# Designing an antibody Fv against an Alphaproteobacteria globin

The target is a globin from Alphaproteobacteria: MSDETITLYEAIGGDATVKALTRRFYELMDTLPEAAHCRAVHPPDLSGSEEKFYDYMTGYLGGPPIYMQKRGHPMLRRRHFVAEIGPLERDEWLLCFRRALDETVAHRKLRELIWPPIEKLAFHMQNKE

The starting Fv, with each chain numbered sequentially: VH: QVQLQQSGPRLVRPSQTLSLTCAISGDSIYSGHTYWSWIRQSPSRGLEWLGRTDPFLDGLDDYAVSVKSRITVNPDTSRNQFTLQLNSVTPEDTALYYCARTLLATRLGAFDFDYWGQGTLVTVSS VL: QSALTQPASVSGSPGQSITISCTGTSSDIGGNDYVSWYQQHPDKAPKVLLYEVSKRPSGVSSRFSGSKSGNTASLTISGLQAEDQADYHCSSLVNDFTWVFGGGTKLTVL

The predicted pose of the binder on its target:
Amino acid sequence: MSDETITLYEAIGGDATVKALTRRFYELMDTLPEAAHCRAVHPPDLSGSEEKFYDYMTGYLGGPPIYMQKRGHPMLRRRHFVAEIGPLERDEWLLCFRRALDETVAHRKLRELIWPPIEKLAFHMQNKE
Amino acid sequence: QVQLQQSGPRLVRPSQTLSLTCAISGDSIYSGHTYWSWIRQSPSRGLEWLGRTDPFLDGLDDYAVSVKSRITVNPDTSRNQFTLQLNSVTPEDTALYYCARTLLATRLGAFDFDYWGQGTLVTVSS
Amino acid sequence: QSALTQPASVSGSPGQSITISCTGTSSDIGGNDYVSWYQQHPDKAPKVLLYEVSKRPSGVSSRFSGSKSGNTASLTISGLQAEDQADYHCSSLVNDFTWVFGGGTKLTVL
């Protein structure tokens, strides 16, 4: 029997789970009063943001690298550089992601593998004090 | 099937930059949940993890505190390789350098090094 | 100096069991289960022997076992064989993103 690893993408339920995660993430951002600052730095229509984040998360978790195939290297900090991203926006972003993650990925160990790099990414995207 | 092939100079003068390359075959540097590290080995310190790069997380590489001010690990996705640059070397940087794949996977070989390059002995000497 | 303490050398006779210790702190060995062991033969790169304290990759003999108590991890080799003569290294994840290694243990099979 193979000693091959499976990706986090496969382990959490593949495409269906990534779609649910990214959909829920933006639903929370759009509706939570606690995320108002983070919401304000996003376009009025979140569908483009949701599509880009779905593409990114799919590849990041070990699924097909569709973000890179469509858009090239992510360069996430440079692509967010024109927006003011301070601690409020970062923390609210993380709040939305944490809740979406808890609601869509049932297995605790899988959530523990996903969360720390995402938290680190959110701090990396901050460009204001 | 995965192979890591190292290249670079074996002699570097003090105060200069040590530069090594690790070429990957049988895998993509842009594989999800696969991270790419440099590790060195010397008689006095044993194995020492130096740093890693994560191609998906631009600017979020991690480095050992002992070398953090002097080190960069860079991916080159177009050539399917990654590099080590260690600035301002001293004779204490003389070591056998390895590149290695860092597996972050749910079969829980996560956080270990499953494939290693062949090693490059780098001497730092006048 | 290495972050994790291992004996510099151990020895045993064929057929016997030996144990190699790896001692750290609550920040590494004591703080998580991402402790690995590597076997390294002369002039070869290390090869993962155990991960997550006691788990064996496919192809690793059940003669190799691991455990952890407090801040000390242990590798036990039973039924010692000549090909077990090698260096053995422990490692631990720290802060989710970095690694520390032991100083290594040279095993001699007499």

All structures here are computed rather than measured, and the effect of each edit is inferred from how favorably a prediction rates the interface.

## Round 1

Changing heavy-chain Asp54 to Gly and Leu60 to Phe, both in CDR-H2, is predicted to destabilize the complex severely.

Asp54 has no consistent contact with the target, while Leu60 rests against Lys120, Leu121 and His124 on a target helix. The edited Fv cannot be placed reliably, so its contacts are unknown. A rigid aromatic ring may be too bulky for the leucine's site, or glycine may loosen the loop, and the paired edits leave both possibilities open. The starting design remains the template, the best design so far and the base for the next round.

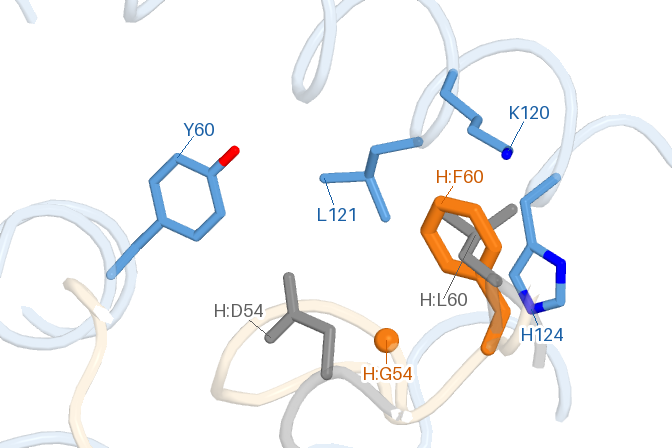
Heavy-chain Leu60 to Phe and Asp54 to Gly, with old side chains in gray, new ones in orange, and target Tyr60, Lys120, Leu121 and His124 in blue. Here and below, any dashes link polar atoms that lie close in one sampled model; the description keeps to bonds found in a majority of the models.

## Round 2

This round combines heavy-chain Phe56 to Asn in CDR-H2 with light-chain Pro57 to His in CDR-L2. The pair is predicted to destabilize the complex greatly.

Phe56 lies against target Tyr56, Gly59 and Tyr60, and its backbone hydrogen bonds to that Tyr56. Pro57 makes no regular contact. No dependable binding geometry emerges for the variant. Small, polar asparagine would probably cover this aromatic patch poorly, although replacing the proline may also contribute. Neither edit is kept.

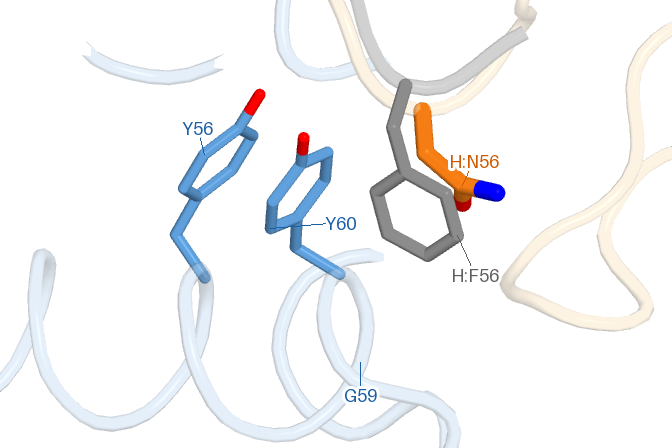
Heavy-chain Phe56 to Asn, beside target Tyr56, Gly59 and Tyr60.

## Round 3

With heavy-chain Asp54 to Ala in CDR-H2 and Thr106 to Arg in CDR-H3, the predicted stability of the complex is about unchanged.

Position 54 has no lasting contact in either form. Thr106 touches target Leu8, Ala11 and Leu110, whereas arginine forms a salt bridge with target Asp3, hydrogen bonds to the Glu4 backbone and lies along Glu4 and Thr5. Elsewhere, heavy-chain Tyr30 gains a hydrogen bond to target His73. However, heavy-chain Phe56 loses its packing against target Tyr56 and Gly59, and heavy-chain Leu57 loses target Leu121. The polar gains may simply offset the lost packing. The template stays as it is.

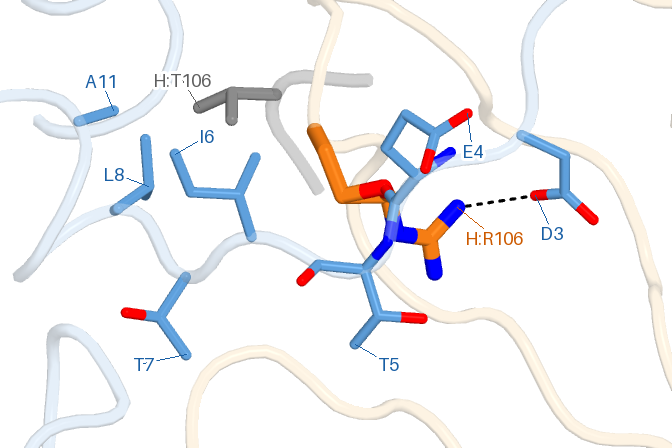
Heavy-chain Thr106 to Arg, with target residues Asp3 through Leu8 and Ala11.

## Round 4

Light-chain Asp96 to Arg, in CDR-L3, is predicted to stabilize the complex.

Both residues sit against target Pro116, but arginine adds a hydrogen bond to the backbone of target Glu112. Its long side chain can donate to a carbonyl oxygen, which a charged aspartate cannot do. That bond is a plausible source of the gain, perhaps helped by having a positive charge near a glutamate. Arg96 joins the template.

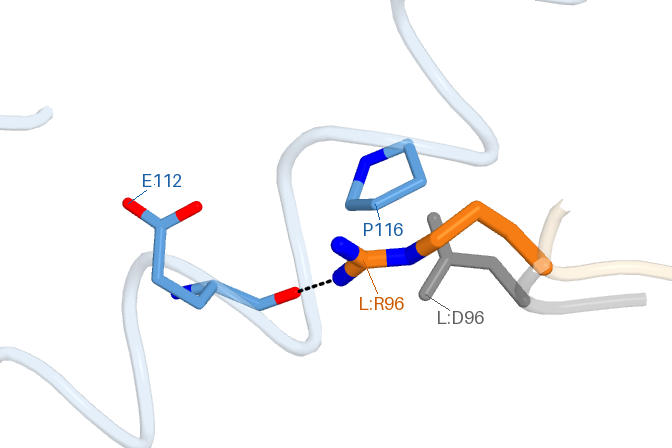
Light-chain Asp96 to Arg, next to target Glu112 and Pro116.

## Round 5

The edit is heavy-chain Leu60 to Ile, and it is predicted to leave the complex about as stable as before.

Isoleucine meets the same target residues as leucine: Lys120, Leu121 and His124. Heavy-chain Asp58 picks up contact with target His124, and the backbones of heavy-chain Thr106 and target Thr5 form a hydrogen bond, without evident benefit. The site seems to accept either aliphatic shape at this size. The template keeps Leu60.

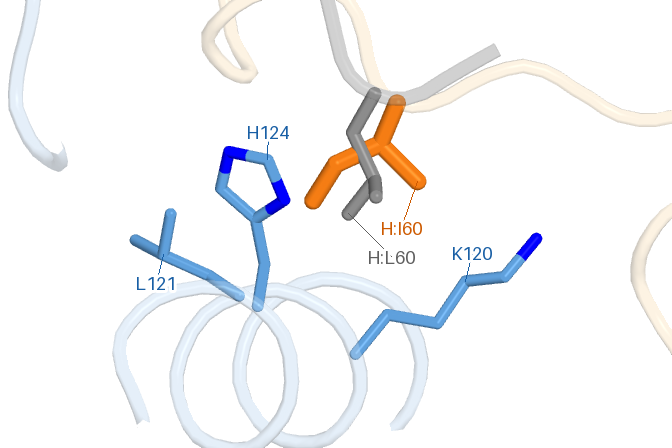
Heavy-chain Leu60 to Ile, with target Lys120, Leu121 and His124.

## Round 6

Heavy-chain Leu60 to Glu comes with light-chain Lys55 to Tyr in CDR-L2. Together they are predicted to destabilize the complex sharply.

In the template, Leu60 covers target Lys120, Leu121 and His124, and Lys55 sits near the similarly charged target Lys109. The variant's placement is too uncertain to show new contacts. Glutamate could in principle pair with Lys120, but burying a charge against Leu121 is likely to be costly. The tyrosine's share cannot be separated out, and both edits are dropped.

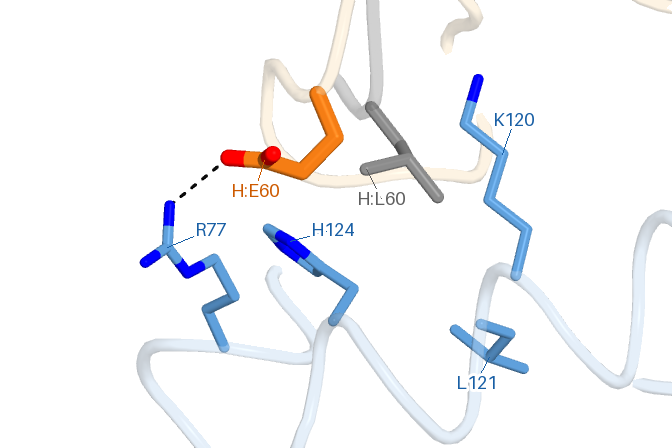
Heavy-chain Leu60 to Glu, among target Arg77, Lys120, Leu121 and His124.

## Round 7

Editing heavy-chain Leu108 to Glu in CDR-H3 and light-chain Phe97 to Tyr in CDR-L3 is predicted to destabilize the complex by a wide margin.

In the current template, Leu108 occupies a nonpolar patch formed by target Ile6, Leu8, Ala11 and Leu110. Phe97 leans on target Pro116, Pro117 and Lys120. The prediction gives no trustworthy arrangement after the edits. A carboxylate on the nonpolar patch would shed water with little in return, and tyrosine's hydroxyl might fit badly beside the prolines. Either or both could be responsible, and the template takes neither.

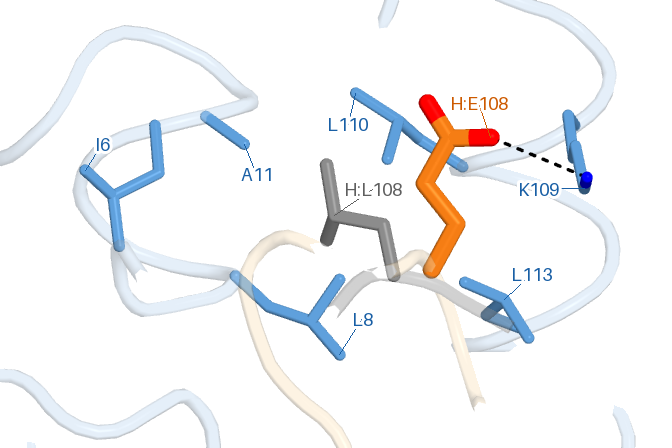
Heavy-chain Leu108 to Glu, with target Ile6, Leu8, Ala11, Lys109, Leu110 and Leu113.

## Round 8

Heavy-chain His33 to Met in CDR-H1 and Leu103 to Asp in CDR-H3 are jointly predicted to stabilize the complex.

His33 contacts target Leu8 and Tyr60, hydrogen bonding to Tyr60 through both backbone and side chain. Met33 keeps the backbone bond and settles against target Tyr60 and Leu61, a surface that may suit its flexible, nonpolar side chain. Position 103 has no persistent contact before or after, though it could influence the loop's shape. Heavy-chain Asp58 also gains packing and a hydrogen bond with target His124, and heavy-chain framework residue Thr77 reaches target His73. Neither edit can be credited alone, and both enter the template.

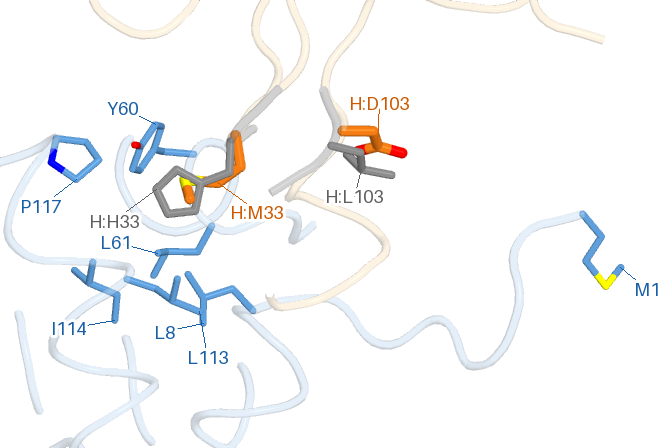
Heavy-chain His33 to Met and Leu103 to Asp, with target residues including Leu8, Tyr60, Leu61, Leu113 and Pro117.

## Round 9

For heavy-chain Thr106 to Ser, the prediction is essentially no change in the stability of the complex.

By now Thr106 only grazes target Glu4, Thr5 and Ile6, and serine brushes Thr5, Ile6 and Thr7 just as lightly. Threonine's extra methyl group apparently does little along this loop near the target's N-terminus. Thr106 stays.

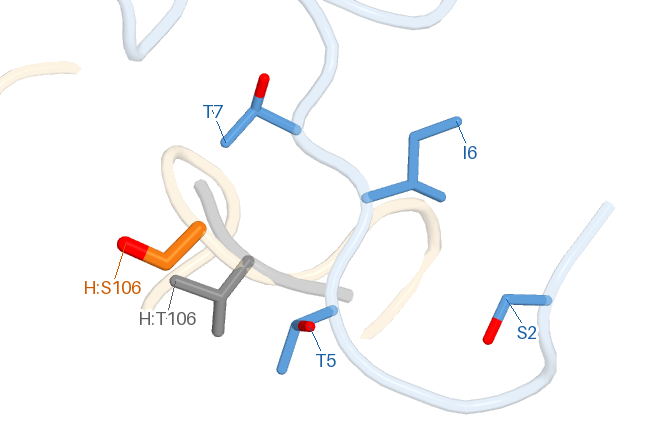
Heavy-chain Thr106 to Ser, near target Ser2, Thr5, Ile6 and Thr7.

## Round 10

Heavy-chain Tyr30 to Phe, in CDR-H1, is predicted neither to stabilize nor to destabilize the complex appreciably.

Tyrosine lies against target Met68, His73 and Pro74, and phenylalanine retains Met68 and His73. This suggests that the hydroxyl and the Pro74 contact are dispensable while the ring is present. The template retains Tyr30.

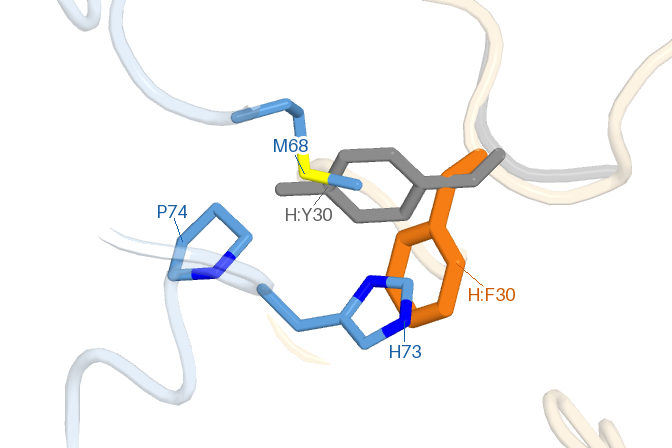
Heavy-chain Tyr30 to Phe, beside target Met68, His73 and Pro74.

## Round 11

Changing heavy-chain Leu108 to Phe has a roughly neutral predicted effect on the complex.

Leucine now touches target Ile6 and Leu8. The larger ring keeps these and extends to target Glu4, Ala11, Leu110 and Leu113. The contacts do not explain why this wider coverage brings no gain. The edit is not carried forward.

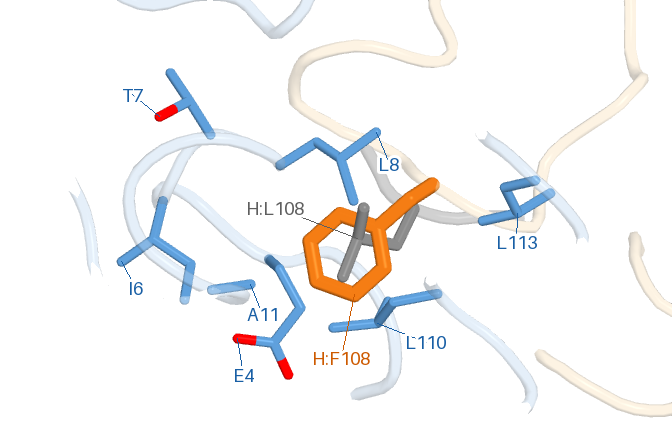
Heavy-chain Leu108 to Phe, with target residues including Ile6, Leu8, Ala11, Leu110 and Leu113.

## Round 12

This round pairs heavy-chain Leu108 to Val with light-chain Lys55 to Ala, a combination predicted to stabilize the complex.

Valine keeps the contact with target Leu8 but gives up Ile6. Alanine has no regular target contact and removes the positive charge that Lys55 holds near target Lys109. Relief of that repulsion is a reasonable explanation, though the compact valine may also suit the loop, and neither edit is tested alone. Round 6 removes the same charge in different company, so doing so is no guarantee of improvement. Both edits become part of the template.

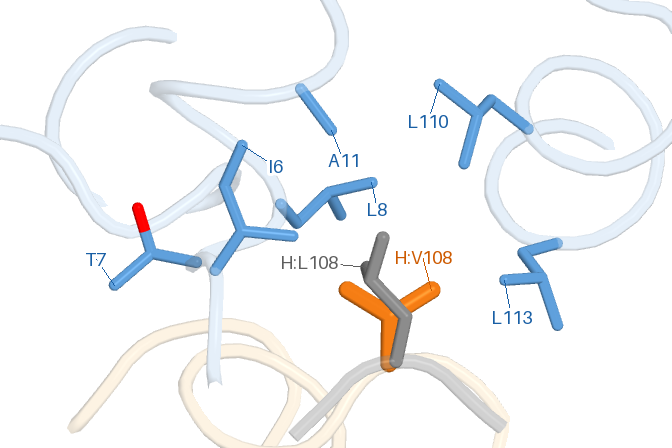
Heavy-chain Leu108 to Val, with target Ile6, Thr7, Leu8, Ala11, Leu110 and Leu113.

## Round 13

Made together, heavy-chain Met33 to Gln and Leu60 to Ile are predicted to destabilize the complex.

Met33 rests on target Leu8 and Tyr60 and pairs its backbone with that of Tyr60. Glutamine touches both plus target Leu61, and bonds to the Tyr60 backbone through its side chain instead. Ile60 preserves leucine's contacts. Light-chain Arg96 gains contact with target Pro117 and a hydrogen bond to the target Leu113 backbone, but heavy-chain Ala105 loses its backbone hydrogen bond with target Leu8.

Because Ile60 alone is neutral on the earlier template of round 5, glutamine is the likelier cause, perhaps by placing an amide among nonpolar residues and disturbing the backbone pairing. The template is unchanged.

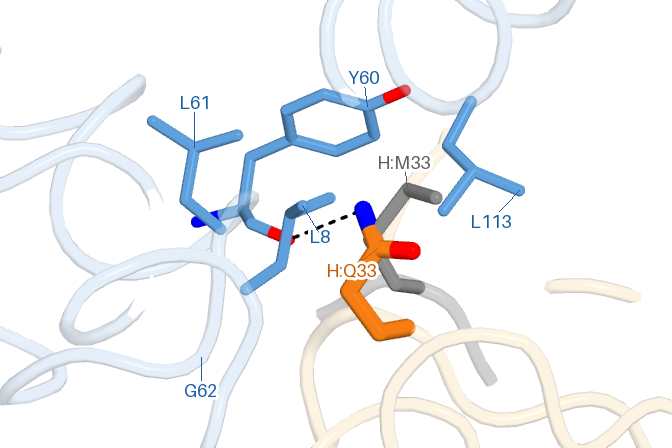
Heavy-chain Met33 to Gln, with target Leu8, Tyr60, Leu61, Gly62 and Leu113.

## Round 14

In CDR-H2, heavy-chain Asp58 to Thr is predicted to destabilize the complex.

Aspartate contacts target Leu76 and His124 and hydrogen bonds to the histidine. Threonine keeps only a glancing contact with His124. Its short, branched side chain probably cannot reproduce the carboxylate's reach and bonding geometry. Asp58 is retained.

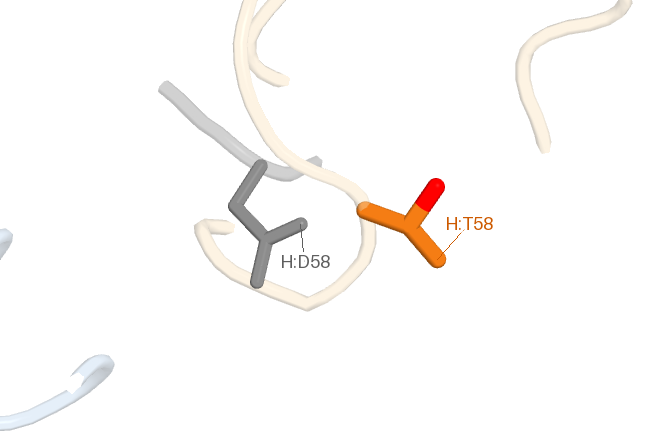
Heavy-chain Asp58 to Thr, with the old binder overlaid on the new pose and no target residue near enough to be drawn.

## The resulting design

The best design overall is the template from round 12: VH: QVQLQQSGPRLVRPSQTLSLTCAISGDSIYSGMTYWSWIRQSPSRGLEWLGRTDPFLDGLDDYAVSVKSRITVNPDTSRNQFTLQLNSVTPEDTALYYCARTDLATRVGAFDFDYWGQGTLVTVSS VL: QSALTQPASVSGSPGQSITISCTGTSSDIGGNDYVSWYQQHPDKAPKVLLYEVSARPSGVSSRFSGSKSGNTASLTISGLQAEDQADYHCSSLVNRFTWVFGGGTKLTVL

It carries heavy-chain His33 to Met, Leu103 to Asp and Leu108 to Val, plus light-chain Lys55 to Ala and Asp96 to Arg. Together these are predicted to stabilize the complex greatly relative to the start, and the interface is modelled with confidence.

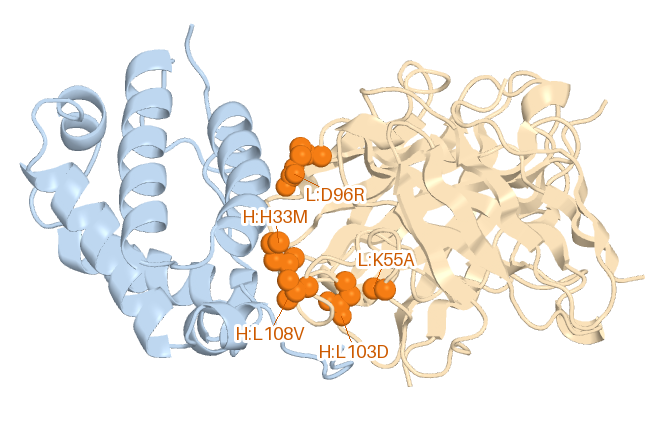
The whole final complex, with the target in pale blue, the binder in pale orange and the side chains that differ from the start as orange spheres.

## What this target wants from a binder

The predictions favor a largely nonpolar interface. Heavy-chain Met33, Phe56 and Leu57 cover the surface around target Tyr60, and leucine or isoleucine at heavy-chain position 60 suits the helix around target Leu121. Aromatic rings extend the coverage: heavy-chain Tyr30 (or Phe) on target Met68, heavy-chain Phe111 on target Leu113, and light-chain Phe97 on target Pro116 and Pro117. Heavy-chain position 108 accepts nonpolar residues of several sizes, with no evident reward for bulk.

Among polar residues, the predictions favor heavy-chain Asp58 facing target His124, and arginine over aspartate at light-chain position 96. The best design also has salt bridges from heavy-chain Asp62 to target Lys120 and from light-chain Glu52 to target Lys109, though no edit tests them. Backbone hydrogen bonds from heavy-chain Met33 and Ala105 to target Tyr60 and Leu8, respectively, appear worth preserving.

Apart from threonine at heavy-chain position 58, the evidence on what to avoid comes mostly from paired edits and is tentative. The predictions disfavor designs with heavy-chain Gln33, Gly54, Asn56, Phe60, Glu60 or Glu108, and lean away from light-chain Lys55 beside target Lys109.